A leucine just ahead of the C-terminal Ser-Gly-Gly tail marks the binding site on the molybdopterin synthase sulfur carrier subunit from Bursaphelenchus. Around it lie hydrophobic strand residues, polar loops and a short helical stretch.

Target sequence: MPVKVLLFGKAAELAGKKETFLEVHGEIRYETLLSNVFDSLPELNTIRENCVIAVDQKYGSTNEWFHIKDNTEIAIIPPLSGG

Starting antibody Fv: VH: EVQLVESGGGLIQPGGSLRLSCAASGLTLDDSIFSWVRQAPGKGLEWVSVIFNNTFALYADSVKGRFTISRDNSKNTLYLQMNSLRAEDTAVYYCARHENGFDSWGQGTLVTVSS VL: DIQMTQSPSSLSASVGDRVTITCQASQDIIYLLNWYQQKPGKAPKLLIYDADTLQTGVPSRFSGSGSGTDFTFTISSLQPEDIATYYCQQNKYFPLTFGQGTRLEIK

Structure prediction before any mutation:
Amino acid sequence: MPVKVLLFGKAAELAGKKETFLEVHGEIRYETLLSNVFDSLPELNTIRENCVIAVDQKYGSTNEWFHIKDNTEIAIIPPLSGG
Amino acid sequence: EVQLVESGGGLIQPGGSLRLSCAASGLTLDDSIFSWVRQAPGKGLEWVSVIFNNTFALYADSVKGRFTISRDNSKNTLYLQMNSLRAEDTAVYYCARHENGFDSWGQGTLVTVSS
Amino acid sequence: DIQMTQSPSSLSASVGDRVTITCQASQDIIYLLNWYQQKPGKAPKLLIYDADTLQTGVPSRFSGSGSGTDFTFTISSLQPEDIATYYCQQNKYFPLTFGQGTRLEIK
């Protein structure tokens, strides 16, 4: 099943929606998850370097591993300093 | 003009609970992003929590599992439920809006956790 | 967590002086760095966001610069009302973190 992706701020504006769904499952590193998400949402590429990703409300860090399941929520969080 | 007014602070014993409120005016809460930021007496600023919508929030590790940020859009009010309070939670608690950084702040409400 | 180190921790300067405060991040935050002013008994006030962008209503004597890990905050000509503690804050990674503050006094 596709996994829910929540979009906030500028990410929601660029995508034209506040949520979407992506096919991402299993054990995955933060950097690989970041790449998969942004490759699937090319409209967000202009803010890619500024965004961070949270998984099930846990903010990620470089080299961290995540286990993505059907009920996992991924959040795209742009910088909180832009209007 | 955006205004944020905190209330609910006070003196509480360790292990106790308090709920802080932040009443907003001059905006609706719907799509705005809010944080709680605290400042221990004579110390610097510490981010506590942020809420993005009614179901998605992030927390500092020091409060995760004990504090819950929430909002009620019908009352235009942000909340911080604080459980299992500890002495190190003693601080002035500010609510703040995110547009360009923390661009609007309330006046703060003091929480003192002491025996 | 990203550590933010401000220098100096405190300083005294005369009215009209150029004041410089630095902030160093423990890892690259690109330009996502904000500066706040806090006067005694008051909430912080945003002065500068995204390293160098002046918040609306903030006097032009305040400025910021830098990127990556090294950032600078400048008051071009110190005024009496600028007595405050100044904080930098990185805005790229959670948890959001602040510098320890720089207390600025006149004289």

All structures and changes in binding described here were computed, and none was measured. Numbering runs sequentially along each chain. Binder residues are marked HC (heavy chain) or LC (light chain), and unmarked residues belong to the target.

In the starting complex, which was the initial lead, CDR-H2 covered the strands around Phe8 and Ile77, and CDR-H3 met the tail at Leu80 and Gly82. CDR-L1 faced Asn50, while CDR-L3 lay against Val52 and Tyr59.

## Design 1

LC L32G removed a CDR-L1 side chain that rested against Asn50 and Pro79. The design was less likely to bind, by the model, and no reliable complex emerged. Glycine probably left a gap beside the proline ring and made the loop more flexible.

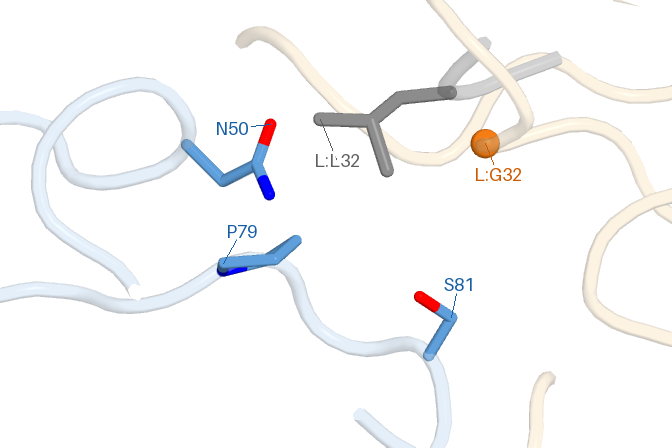
LC L32G near Asn50, Pro79 and Ser81, with the old side chain in gray, the new residue in orange and target residues in blue. Only one of the repeated predictions is pictured each time, with dashes for its possible hydrogen bonds; a bond that most other predictions lack is treated as absent in the text.

## Design 2

HC Leu58, in CDR-H2, lay against Gln57 and Tyr59 before the replacement HC L58R. The variant underperformed badly in silico, and its placement was uncertain. A long, charged side chain may fit poorly where leucine covered an aromatic ring, particularly with Lys58 nearby.

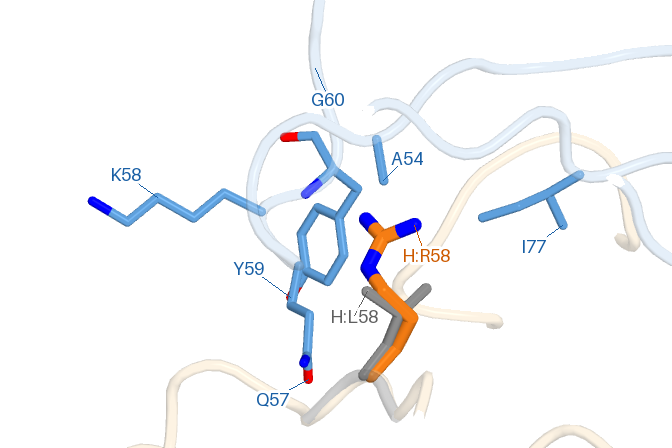
HC L58R laid onto the earlier design's pose, near Gln57, Lys58 and Tyr59.

## Design 3

HC N100D changed a CDR-H3 residue that grazed Ser81 and Gly82, and LC I30L changed one that contacted Asn50. The pair was predicted to boost binding and became the current lead. HC Asp100 brushed only Ser81, while LC Leu30 kept the Asn50 contact. These small differences did not explain the gain, which could not be assigned to either replacement.

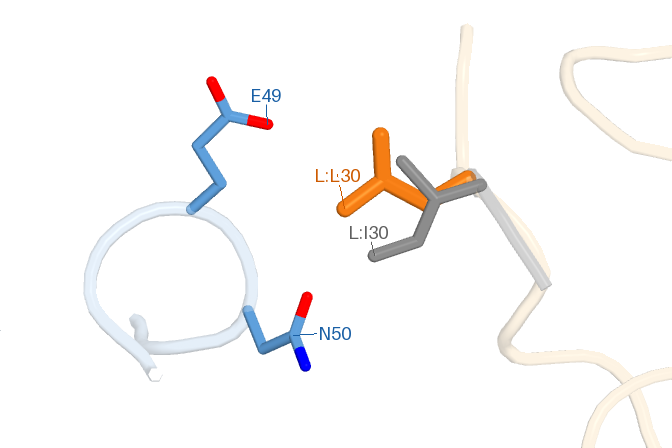
LC I30L beside Glu49 and Asn50.

## Design 4

This design combined HC T55S, at a residue now in marginal contact with Gln57, and LC Y93R, at a CDR-L3 tyrosine lying against Val52 and Ser61. It was far inferior by the score and gave no dependable binding arrangement. Exchanging an aromatic ring for a charge beside valine seemed the more disruptive change, but this design alone could not separate the two.

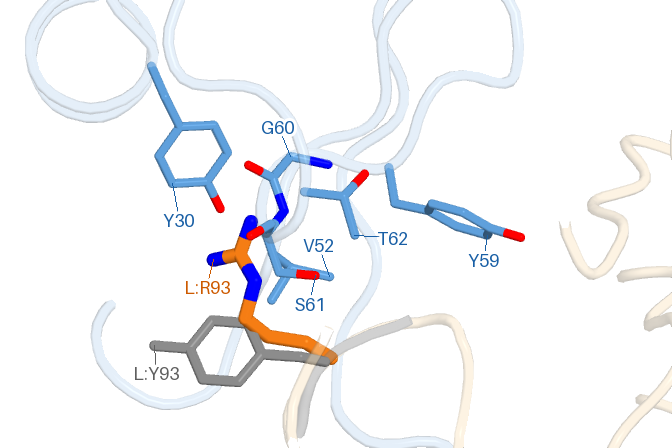
LC Y93R laid onto the earlier design's pose, near Val52, Tyr59 and Ser61.

## Design 5

HC N53D altered a CDR-H2 asparagine that only skimmed Phe8. The replacement was predicted to diminish binding sharply, and the model could not settle on a complex. Although the two side chains are similar in shape, a carboxylate may be costly to strip of water at the edge of a hydrophobic patch.

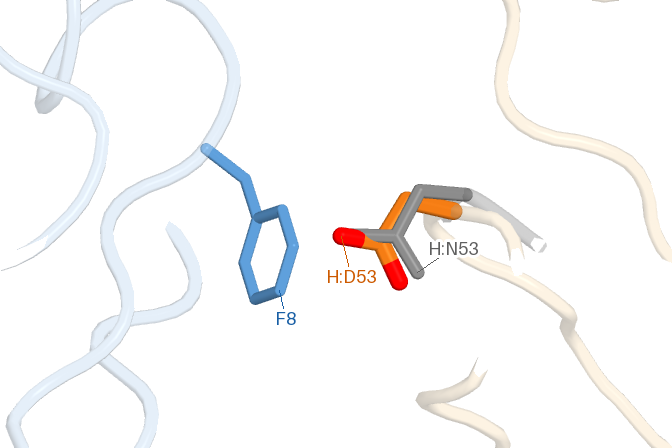
HC N53D next to Phe8.

## Design 6

HC F56V shortened a CDR-H2 side chain spanning Leu6, Phe8, Gln57 and Ala75. By the model, binding became much less likely. No trustworthy interface remained, presumably because valine was too short to cover the strand surface reached by the phenyl ring.

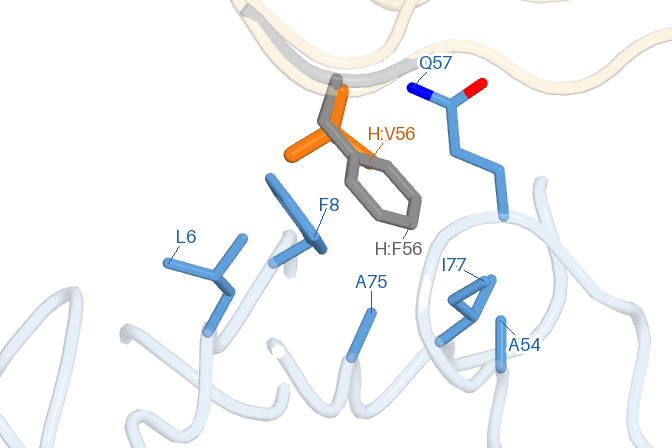
HC F56V laid onto the earlier design's pose, near Leu6, Phe8, Gln57 and Ala75.

## Design 7

LC Y93R was next made alone, again replacing the ring that met Val52 and Ser61. In silico, it underperformed the current lead by a wide margin, with no well-defined complex. This replacement was therefore sufficient for a loss like that of design 4, and the effect of HC T55S remained unknown. Val52 appeared to prefer an aromatic neighbor to a flexible cation.

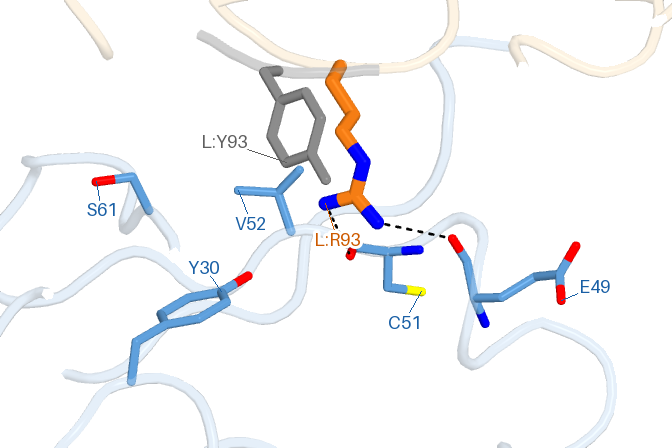
LC Y93R near Val52 and Ser61.

## Design 8

HC N53D, at the edge of Phe8, was paired with LC Y31H, at a tyrosine hydrogen-bonded to Asn50. The combination was markedly inferior by the score and could not be placed reliably. Histidine might not reach Asn50 as tyrosine did, but HC N53D had caused a large drop by itself, so little could be concluded about the LC change.

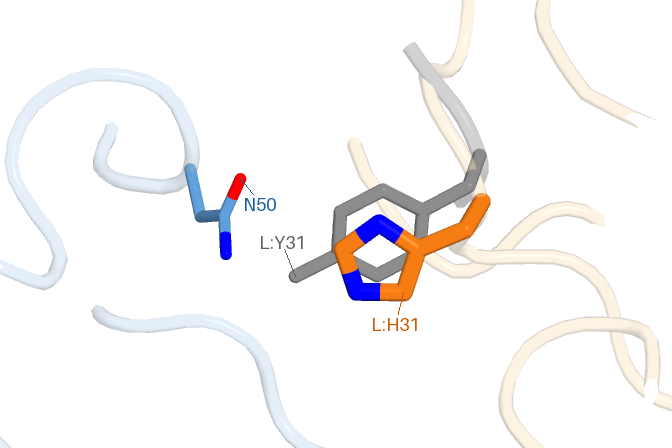
LC Y31H beside Asn50.

## Design 9

HC Phe52 bridged Phe8, Ile77 and Leu80 before the replacement HC F52V. Predicted binding diminished steeply, and the model offered no convincing complex. The ring had linked the strands to the tail, a distance that valine probably could not span.

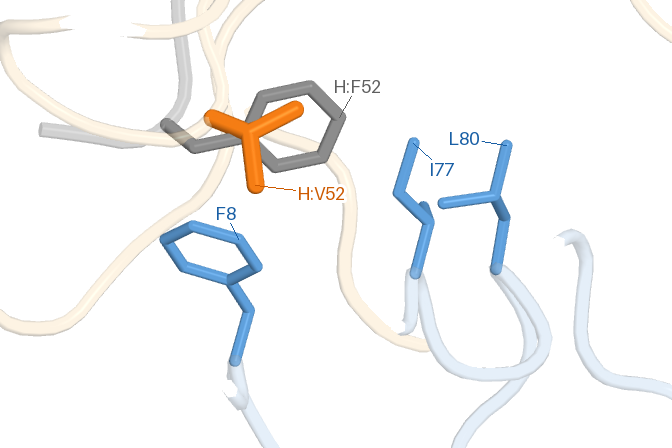
HC F52V among Phe8, Ile77 and Leu80.

## Design 10

HC I33L changed a CDR-H1 contact with Leu80, and HC E99D shortened a residue whose backbone hydrogen-bonded to that of Gly82. The design was much less likely to bind, by the model. HC Leu33 still met Leu80, but HC Asp99 lost the hydrogen bond and only grazed the tail. HC Phe52 also parted from Leu80, and LC Leu30 from Asn50. Either replacement may have shifted the fit around the tail.

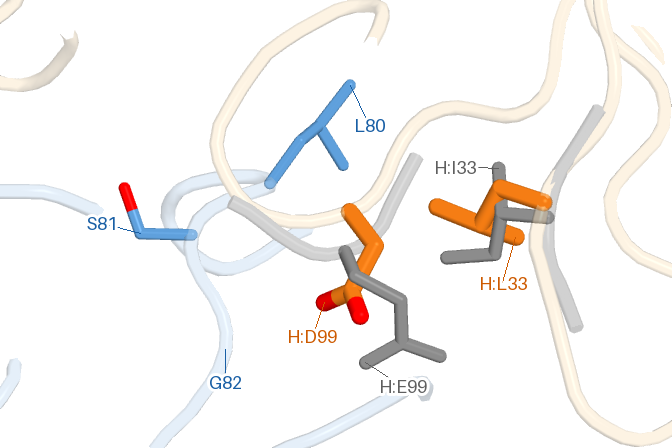
HC E99D and HC I33L beside Leu80, Ser81 and Gly82.

## Design 11

HC F56L replaced the ring over Leu6, Phe8, Gln57 and Ala75, while HC D100E lengthened a residue that brushed Ser81. Together they strongly underperformed in silico, leaving the binding geometry unresolved. As with valine, an aliphatic side chain may have been a poor substitute for the flat ring, although a contribution from HC D100E could not be excluded.

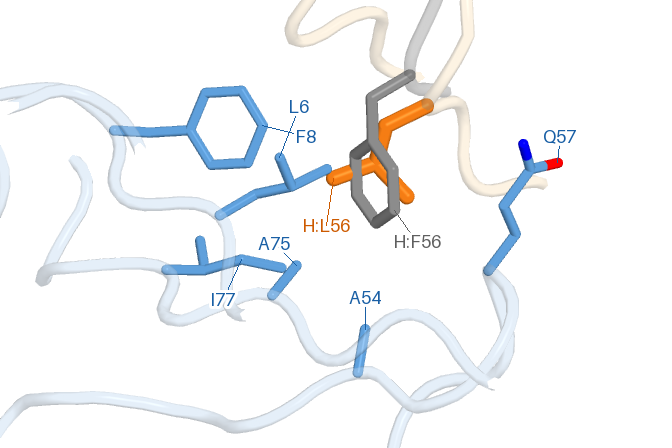
HC F56L near Leu6, Phe8, Gln57 and Ala75.

## Design 12

HC I33V trimmed the side chain against Leu80, and LC L30R replaced the leucine against Asn50. This design outperformed the current lead in silico, and both replacements were carried forward. HC Val33 made only slight contact with Leu80, whereas LC Arg30 lay along Glu49 and hydrogen-bonded to Asn50. Arginine plausibly suited this polar, acidic edge, though neither change was tested alone.

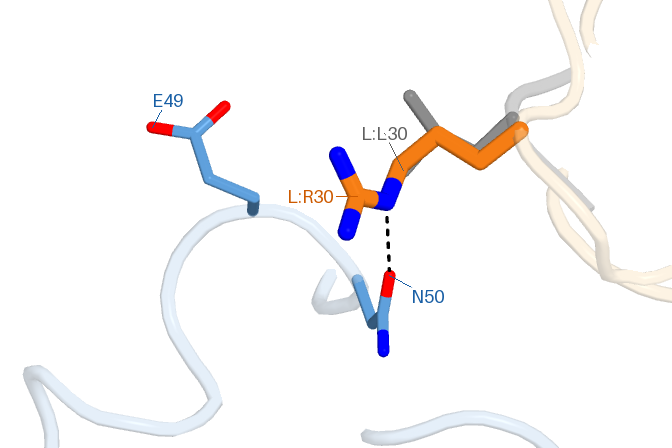
LC L30R beside Glu49 and Asn50.

## Design 13

HC A57I enlarged a CDR-H2 residue in light contact with Gln57. By the score, the result was greatly inferior. Isoleucine still only skimmed Gln57, so the contacts gave no clear explanation. Its branched bulk may have disturbed a segment that approached the target through its backbone.

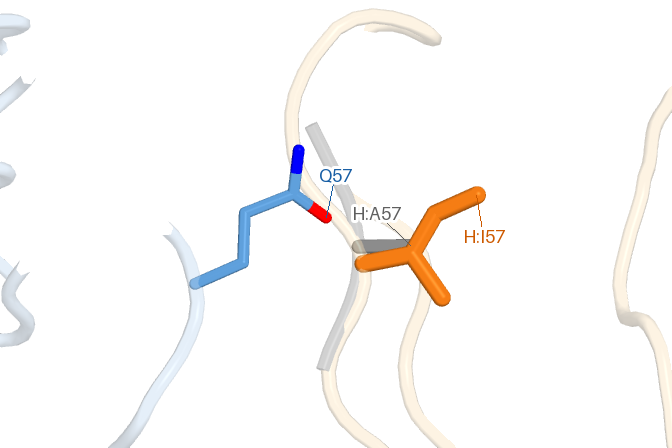
HC A57I next to Gln57.

## Design 14

HC F102M changed a CDR-H3 residue with no persistent target contact. The replacement was predicted to boost binding, and the design became the current lead. Methionine also stayed clear of the target, but HC Val50 gained contact with Leu80, and HC Thr55 and HC Ala57 regained backbone hydrogen bonds to Gln57. The effect was probably indirect, through altered packing within the Fv.

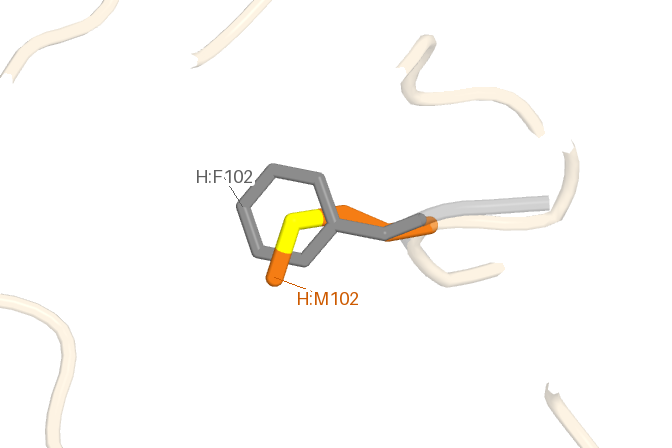
HC F102M, with no target residue close enough to be drawn.

## Design 15

HC V50I enlarged a side chain against Leu80, and LC K92R replaced a lysine hydrogen-bonded to the Glu49 backbone. The model rated this design far less likely to bind. Both contacts persisted, and new ones joined HC Tyr59 to Gln57, HC Asp100 to Gly82 and LC Asp50 to Ser81. However, HC Phe52 lost Leu80, while HC Thr55 and HC Phe56 lost their interactions with Gln57. Crowding near Leu80 may have displaced CDR-H2, though the two replacements were not separated.

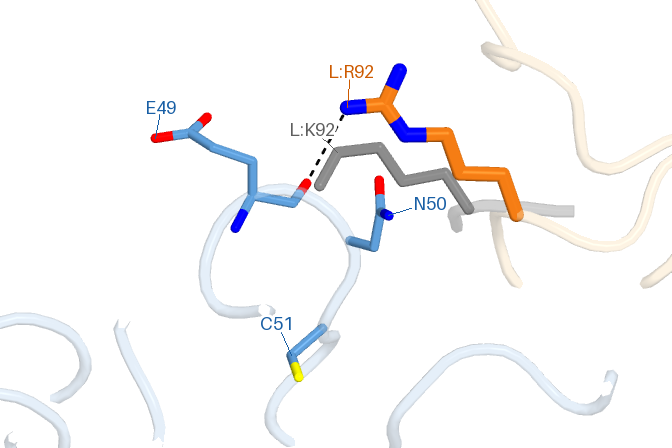
LC K92R near Glu49, Asn50 and Cys51.

## Design 16

HC F56V was revisited, at a ring now touching Ile77 as well as Leu6, Phe8, Gln57 and Ala75. It was joined by LC L32I, at the leucine against Asn50 and Pro79. Binding was predicted to diminish greatly. LC Ile32 kept both partners, but HC Val56 reached only Phe8, and HC Val50 lost Leu80. Consistent with design 6, reduced coverage of the strands was the likelier cause.

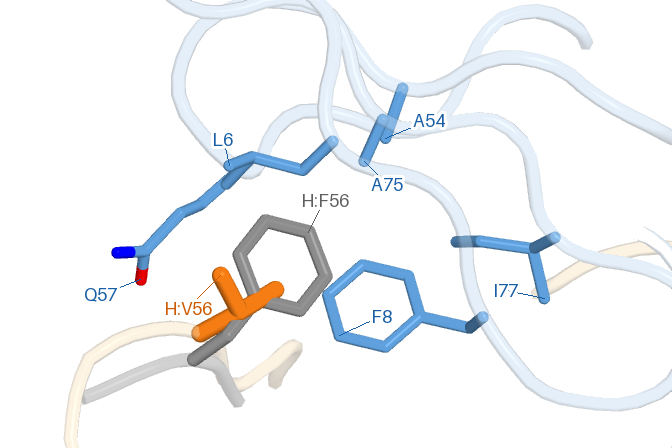
HC F56V near Leu6, Phe8, Gln57, Ala75 and Ile77.

## Design 17

HC F52A removed the ring between Phe8, Ile77 and Leu80, and LC N91M replaced a residue that grazed Pro79 and Leu80. The pair underperformed severely in silico and yielded no credible complex. Alanine probably left the same hydrophobic surface uncovered as valine had, while the effect of LC N91M could not be distinguished.

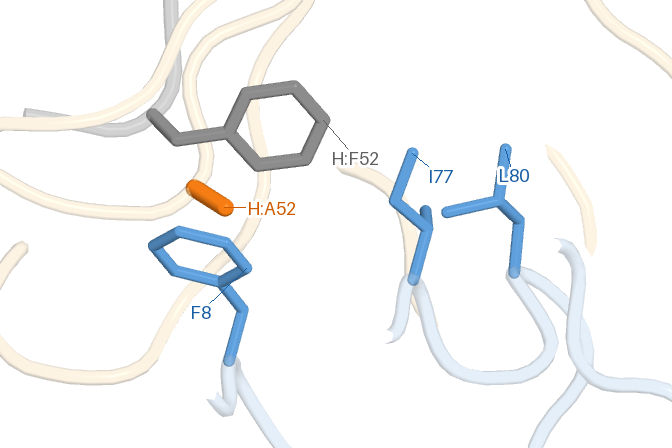
HC F52A among Phe8, Ile77 and Leu80.

## Final design and target preferences

Design 14 was the best overall. It was far superior to the start by the score, with a confidently modelled interface, and carried HC I33V, HC N100D, HC F102M and LC I30R.

Final sequence: VH: EVQLVESGGGLIQPGGSLRLSCAASGLTLDDSVFSWVRQAPGKGLEWVSVIFNNTFALYADSVKGRFTISRDNSKNTLYLQMNSLRAEDTAVYYCARHEDGMDSWGQGTLVTVSS VL: DIQMTQSPSSLSASVGDRVTITCQASQDIRYLLNWYQQKPGKAPKLLIYDADTLQTGVPSRFSGSGSGTDFTFTISSLQPEDIATYYCQQNKYFPLTFGQGTRLEIK

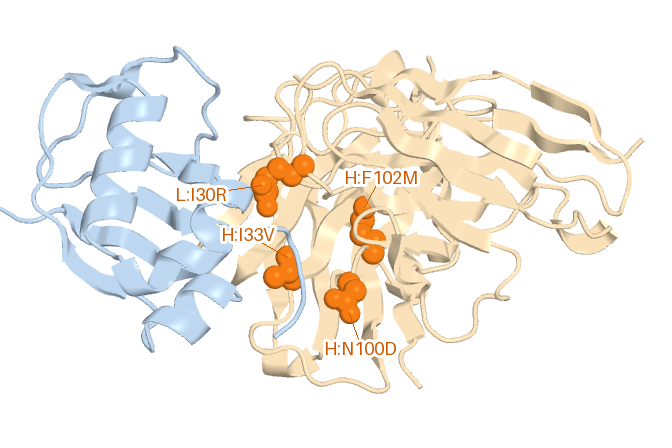
The final complex, with the target in pale blue, the binder in pale orange and side chains differing from the start as orange spheres.

The predictions favored aromatic rings at HC Phe52 and HC Phe56, covering the hydrophobic surface from Leu6 and Phe8 to Ile77 and Leu80. They also favored keeping HC Leu58 against Tyr59, LC Tyr93 against Val52 and LC Leu32 against Pro79. LC Phe94, which spanned Val52, Tyr59, Ile77 and Leu80, and the HC Asp31 salt bridge to Lys18 remained in the final complex but were never varied.

At the polar margins, the preferred design placed LC Arg30 beside Glu49 and Asn50 and made backbone hydrogen bonds to Gln57, Tyr59 and Gly82. Away from the target, HC Met102 was favored over phenylalanine.

The predictions argued against shrinking either CDR-H2 phenylalanine, adding bulk at HC Ala57, or introducing charge beside Phe8, Val52 or Tyr59. Arginine was thus part of a predicted gain at the acidic edge but was disfavored against hydrophobic surfaces.